Shaping an antibody against a Campylobacter methyltransferase

This site on an FkbM family methyltransferase from Campylobacter poses a mixed chemical problem. Hydrophobic side chains lie among lysines, histidines and asparagines across helices, a strand and loops, so a binder must cover greasy surface while compensating polar groups for the water they lose.

Target sequence: MDFIKIDVEGMEQEVLLGCLNHIKNFKPVLQIEIIKSNPQDIIHMLNNLGYKIFQFGINILAIYKADPIINHLKINPSA

Starting antibody Fv: VH: QITLKESGPTLVKPTQTLTLTCTVSGFSLTSYAVHWIRQPPGKALEWLGVIFVEGGTFYNAAFMSRLTITKDNSKNQVVLTMNNMDPVDTATYYCARSNGGDDYFEYWGQGTLVTVSS VL: DIQMTQSPSSLSASVGDRVTITCKASQDILQYVAWYQQKPGKAPKLLIYDASKRATGVPDRFSGSGYGTDFTFTISSLQPEDIATYFCQQDQIMPITFGQGTKLEIK

The predicted pose of the binder on its target:
Amino acid sequence: MDFIKIDVEGMEQEVLLGCLNHIKNFKPVLQIEIIKSNPQDIIHMLNNLGYKIFQFGINILAIYKADPIINHLKINPSA
Amino acid sequence: QITLKESGPTLVKPTQTLTLTCTVSGFSLTSYAVHWIRQPPGKALEWLGVIFVEGGTFYNAAFMSRLTITKDNSKNQVVLTMNNMDPVDTATYYCARSNGGDDYFEYWGQGTLVTVSS
Amino acid sequence: DIQMTQSPSSLSASVGDRVTITCKASQDILQYVAWYQQKPGKAPKLLIYDASKRATGVPDRFSGSGYGTDFTFTISSLQPEDIATYFCQQDQIMPITFGQGTKLEIK
């Protein structure tokens, strides 16, 4: 399972576009901290790539919908 | 056969903590996530949160400051704890199981009405 | 959070009528909509998932369609036992959100 964390303060969409071939080929779990970008544009892109979206504050966790790890998440955002 | 059943107090005073237990049968908590959902009288369903197979949780932001979901796999129990109850929290509380990776709910408990009043 | 807006909020129809309820999502959620029937004092019952697939044991008169933001739930020929409140739900963008419901009565 691949994992990519994006925390680039406004360049999130550009980074996703630059990694697009990797994302399409490997379907990594994505964690994206969105501070200065429009989250709806990023969510729309991820939807079209087949991802389920978990929003919590300024963070998005995106998991490819066919990935079995979706049932084994270890998210504890209450801390 | 798959069943879920909510249990706990039906009357809670304002500021008190609500604790509800969901007892499951016919499936393992090591294989399926369990969600908590509530419905105020005459109003829409409100999703509260989920506990995943490995014990991680994801909560609705509207409730996360006072909501905790835990489980005991060996007892087949999922526990909802909600602090600082208010009369607006009066609702029927349900636990539910989804079917694998999708979160549509074929299996619901019968629900338990919790009234928050002085 | 995704808003799921149902229309109408209530509906009165005769036995045998075709009933249509709509649900609009505030953002694109692809096909990931479920529809539930809820009778007074009971837990919701799943009727439709993935916008158009019937759950096990659900009669053929119940159907659904839609993709993106606009979703439709249809009862092709209303029966007396179909008196209930109907809800849509999305699970593509967490947290899970539900429509406000449509109360269906028989006139």

All structures and binding effects described here are computed, and none is measured. HC and LC mark the antibody's heavy and light chains, and residues without a chain label belong to the target. Numbering is sequential along each chain. Each step applies one or two swaps to the parent sequence, the best design so far.

Step 1. Would HC A33N be considered an affinity-maturing swap?

Prediction: Yes, modelled affinity improves, and the swap is kept. In CDR-H1, alanine makes no steady contact, whereas asparagine just reaches target N71. HC V53 and the HC G100 backbone also gain contacts with N71, which may outweigh losses that include the HC D102 salt bridge to K65.

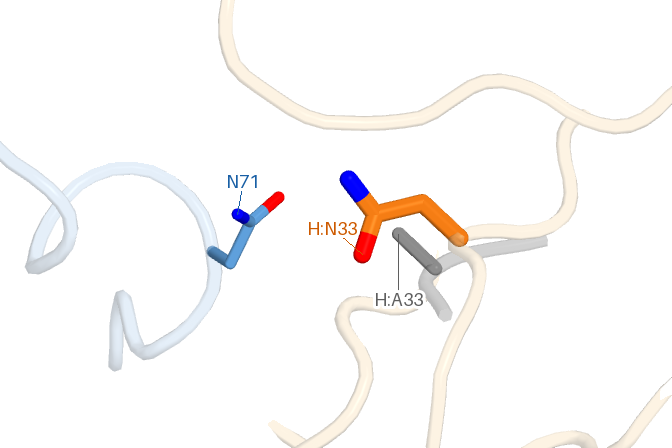
HC A33N beside target N71, with the old side chain gray, the new one orange and the target blue. Throughout, dashed lines are the polar contacts of just the one model drawn; the description keeps to bonds found in a majority of the models.

Step 2. Does HC F52L/G100W help or harm binding?

Prediction: It greatly harms computed binding, so the parent sequence stays. The CDR-H3 tryptophan spreads over A66, D67, P68, I70 and N71, but the CDR-H2 leucine only grazes L73, where phenylalanine packs. The LC D91 salt bridge to K52 also disappears.

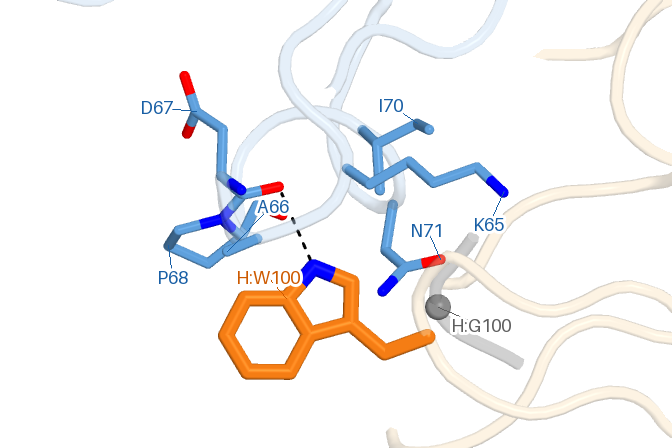
HC G100W with target A66, D67, P68, I70 and N71.

Step 3. Would dropping LC Y32L/Q92T mean missing a better binder?

Prediction: No, drop it; expected binding declines sharply. Leucine loses the tyrosine's contact with K65. Threonine, shorter than the CDR-L3 glutamine, gives up hydrogen bonds to N47, K65 and the backbones of Y51 and I53.

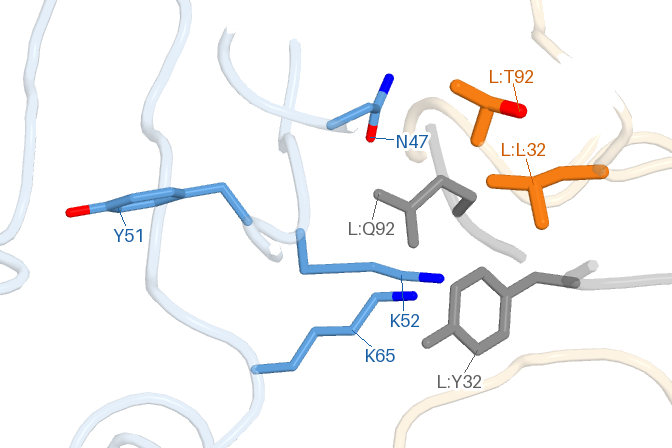
LC Y32L/Q92T with target N47, Y51, K52 and K65.

Step 4. Where does HC E54N/LC L30G land relative to the parent sequence?

Prediction: Above it, and both swaps carry forward. Asparagine hydrogen-bonds to the backbone of H72, where glutamate bonds to the side chain, and nearby HC T57 and HC Y59 gain backbone bonds to N76. Glycine gives up most of leucine's contact with N47. This step cannot divide the credit.

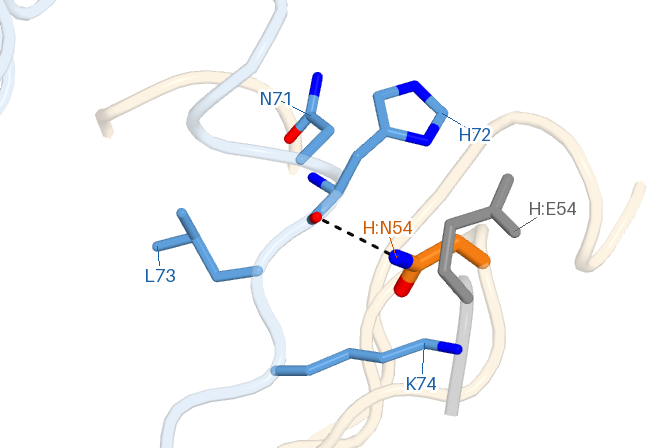
HC E54N with target N71, H72, L73 and K74.

Step 5. Might LC I29V/I96V be expected to bind more poorly?

Prediction: No, it should bind better, and both valines are kept. Before and after, LC position 29 only brushes N47 and LC position 96 has no stable contact, so direct contacts do not explain the gain. The effect may be indirect, as HC F58 picks up contacts with Q55 and N76.

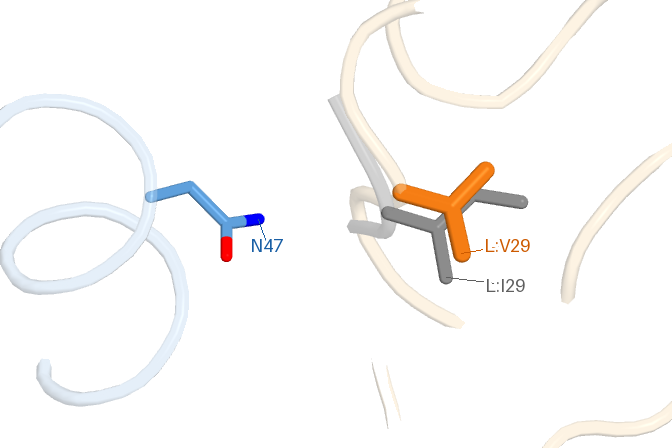
LC I29V with target N47.

Step 6. Would HC N33A/N54E mature affinity?

Prediction: No, it severely erodes predicted affinity and is discarded. HC N33 by now hydrogen-bonds to N71, which alanine's side chain cannot do. Glutamate touches H72 and K74 but loses the bond to the H72 backbone, and two CDR-H2 backbone bonds to N76 vanish.

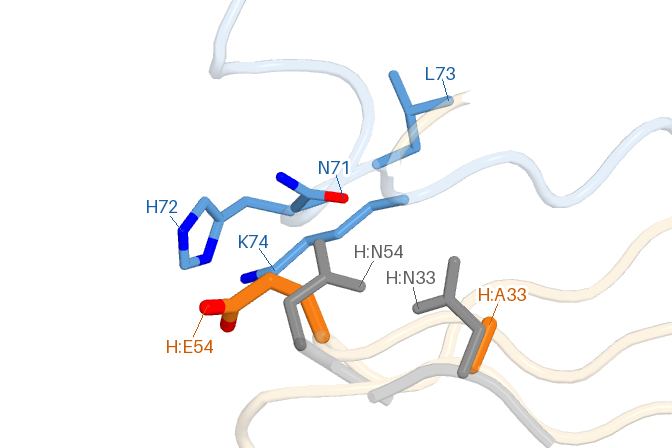
HC N33A/N54E with target N71, H72, L73 and K74.

Step 7. Plainly put, does HC Y59S/LC I93N help or harm?

Prediction: It harms modelled binding badly and is set aside. Serine loses the tyrosine's contacts with N76. In CDR-L3, isoleucine lies against I43, I53 and Q55, while asparagine keeps only I53, plausibly a poor polar match for a largely greasy patch.

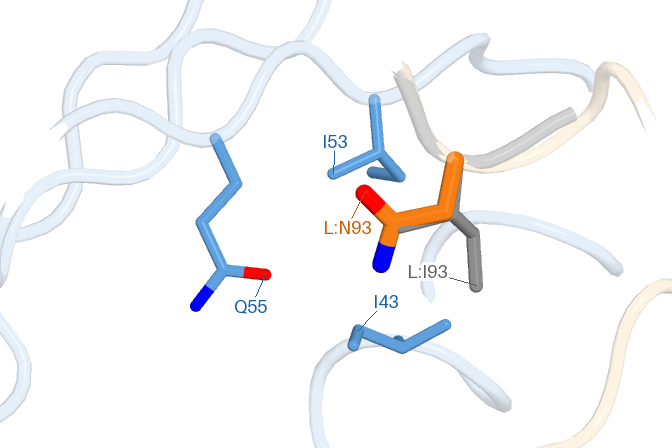
LC I93N with target I43, I53 and Q55.

Step 8. Would leaving out HC G100Y/LC Q92Y sacrifice a better binder?

Prediction: No, leave it out; computed binding falls steeply. In the parent sequence, the glycine skims I70 and N71, and the glutamine bonds to N47, Y51, I53 and K65. The variant cannot be placed reliably on the target, so its contacts offer no explanation.

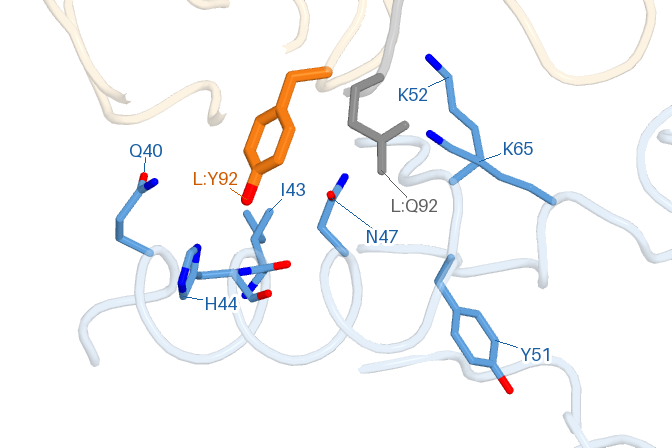
LC Q92Y with target residues including N47, Y51, K52 and K65.

Step 9. Where does LC G30Y rank against the parent sequence?

Prediction: Far below it, so glycine stays. Tyrosine rests against N47, which glycine hardly reaches, while HC F58 loses its backbone bond to N76. The added contact does not explain the drop; CDR-L1 may need glycine's small size or backbone freedom.

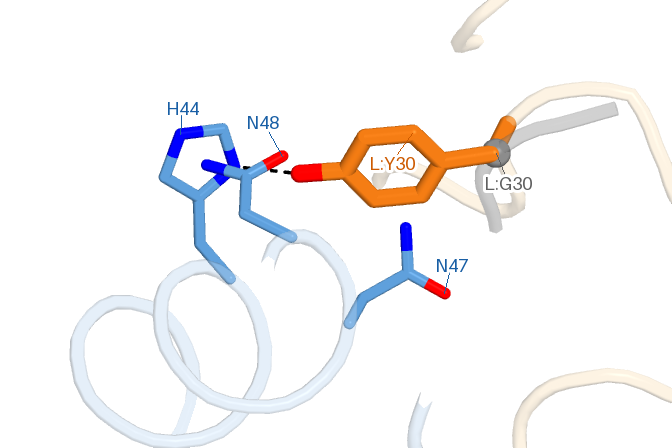
LC G30Y with target H44, N47 and N48.

Step 10. Might HC D102Y/LC D28Y bind the target more poorly?

Prediction: Yes, much poorer binding is expected, and neither swap is kept. HC Y102 leans on K65, which the aspartate only grazes, and LC Y28 adds packing to the hydrogen bonding with H44 and N47. However, HC F58 loses contacts with Q55 and N76, and removing two negative charges near lysines and a histidine may be costly.

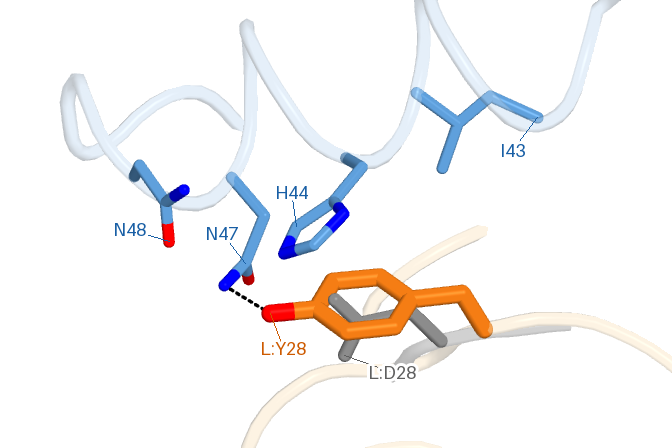
LC D28Y with target I43, H44, N47 and N48.

Step 11. Would HC N54E alone count as affinity-maturing?

Prediction: No, modelled affinity drops sharply, so asparagine stays. Glutamate still touches H72 but makes no bond to its backbone, and HC N33 and HC V53 lose their bonds to N71. The shorter, neutral amide probably suits this loop because it can donate a hydrogen bond, which a carboxylate cannot.

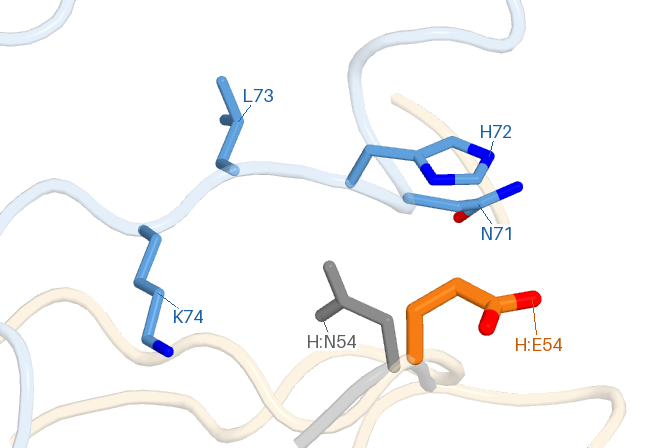
HC N54E with target N71, H72, L73 and K74.

Step 12. Is HC N33L a help or a harm to binding?

Prediction: It helps predicted binding and joins the parent sequence. Leucine replaces the hydrogen bond to N71 with packing against the same residue. Filling this space may matter more than polar pairing, and leucine costs less to strip of water.

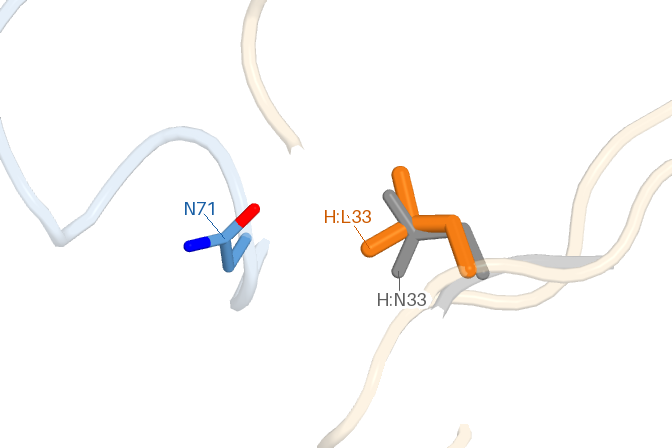
HC N33L with target N71.

Step 13. Would dropping HC G101E from the panel mean missing a better binder?

Prediction: No, it should bind about the same, so glycine remains. The backbone bonds to K52 and K65 persist, as they need no particular side chain. Glutamate adds contact with K65 without a clear benefit.

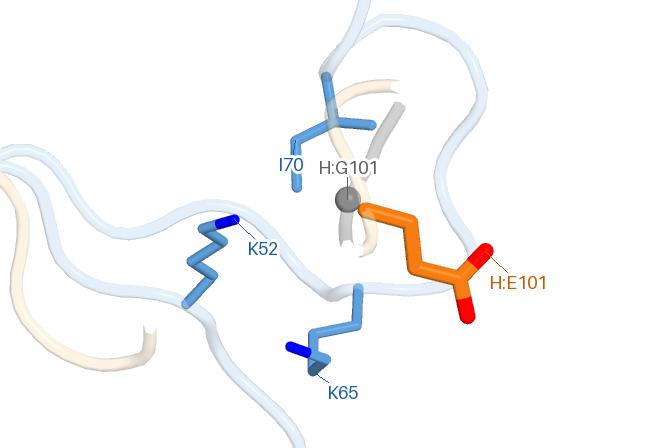
HC G101E with target K52, K65 and I70.

Step 14. Where does LC Y32Q/D91Y land relative to the parent sequence?

Prediction: Far below it, and the pair is discarded. Glutamine keeps the contact with K65, but LC Y91 scarcely meets K52, losing the aspartate's salt bridge and backbone bond. That lost charge pairing is a plausible cause, though neither swap is isolated.

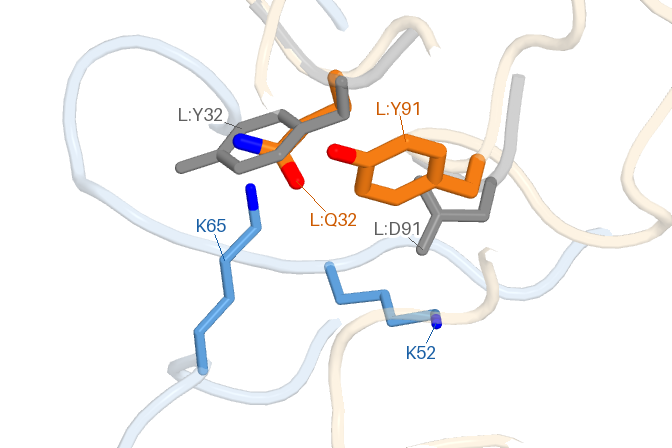
LC Y32Q/D91Y with target K52 and K65.

Step 15. Should poorer binding be expected from HC G56D/F58I?

Prediction: Yes, far poorer binding is expected, and the parent sequence stands. The glycine lightly touches L73 and K74, and the phenylalanine lies across F54, Q55 and I75. Losing that ring may matter, but the variant has no trustworthy modelled pose to confirm it.

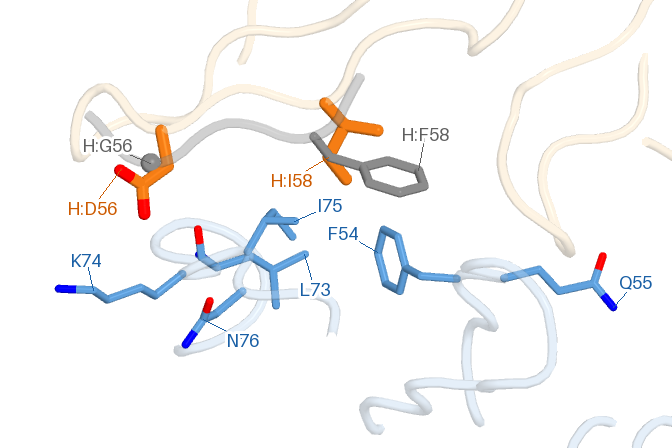
HC G56D/F58I with target F54, Q55 and L73 through N76.

Step 16. Would HC G100Y/LC D28E be an affinity-maturing change?

Prediction: No, it erodes computed affinity and is not kept. Tyrosine reaches beyond glycine to P68 and the A66 backbone, and glutamate preserves the aspartate's bonds to H44 and N47. The cost may lie nearby, where HC G101 loses its bond to K65 and LC Q27 leaves I43.

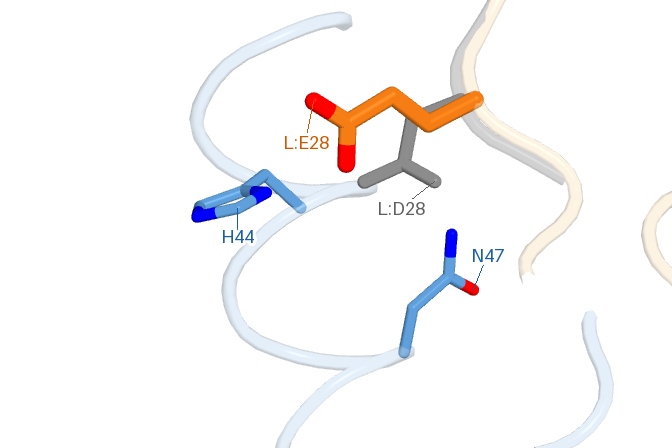
LC D28E with target H44 and N47.

Step 17. Does HC L33A help or harm the binder?

Prediction: It greatly harms predicted binding, so leucine stays. Alanine no longer reaches N71, and HC F52 loses its own contact there. Both asparagine and leucine outperform alanine, suggesting that this position needs enough length to meet N71.

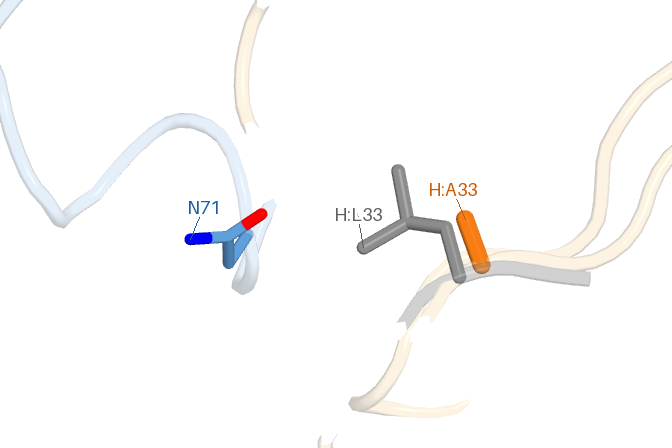
HC L33A with target N71.

Step 18. Would passing over LC Y32F mean missing a better binder?

Prediction: No, modelled binding is similar, and tyrosine remains. Either ring lies against K65, so the hydroxyl appears to add little.

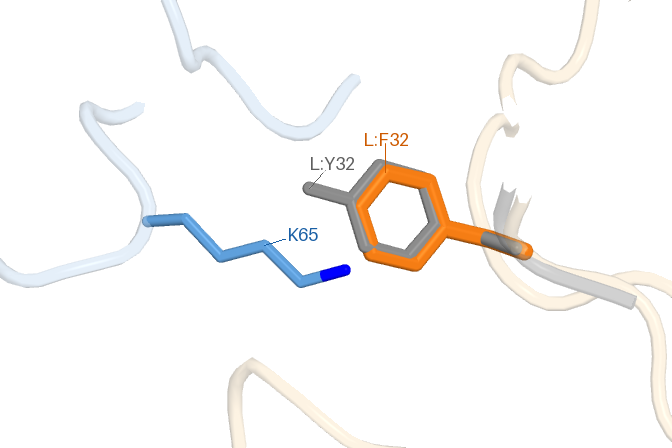
LC Y32F with target K65.

The best design overall carries HC A33L/E54N and LC I29V/L30G/I96V. It is predicted to bind far better than the start, with a confidently modelled interface.

Final sequence: VH: QITLKESGPTLVKPTQTLTLTCTVSGFSLTSYLVHWIRQPPGKALEWLGVIFVNGGTFYNAAFMSRLTITKDNSKNQVVLTMNNMDPVDTATYYCARSNGGDDYFEYWGQGTLVTVSS VL: DIQMTQSPSSLSASVGDRVTITCKASQDVGQYVAWYQQKPGKAPKLLIYDASKRATGVPDRFSGSGYGTDFTFTISSLQPEDIATYFCQQDQIMPVTFGQGTKLEIK

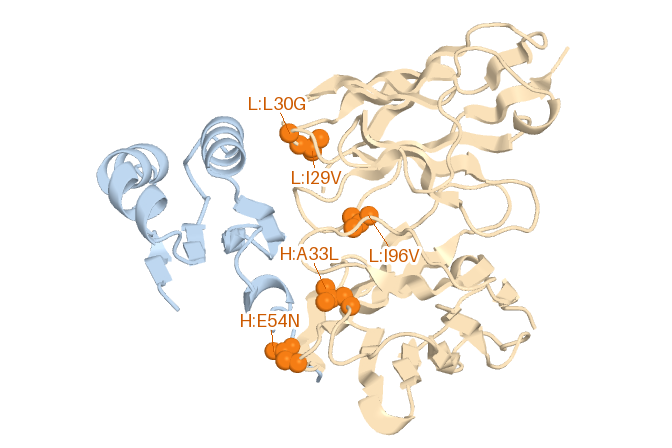
The whole final complex, with the target pale blue, the binder pale orange and side chains that differ from the start as orange spheres.

Along the target's strand, the predictions favor a CDR-L3 that pairs backbone to backbone through LC Q92 and LC M94. They favor keeping that glutamine's hydrogen-bonding amide, a hydrophobic LC I93 against I43 and I53, and the acids LC D91 and HC D103 beside K52. Aromatic rings appear to suit HC position 58 over F54 and LC position 32 against K65. Much of this rests on paired swaps or contacts alone.

Along the stretch from N71 to N76, which CDR-H2 holds largely through backbone bonds, single swaps give firmer guidance: the predictions favor leucine at HC position 33 and asparagine over glutamate at HC position 54. Near N47, they favor glycine over tyrosine at LC position 30. They discourage adding bulk merely to gain contact, since every variant that puts a large aromatic in place of a glycine or polar residue is predicted to bind more weakly.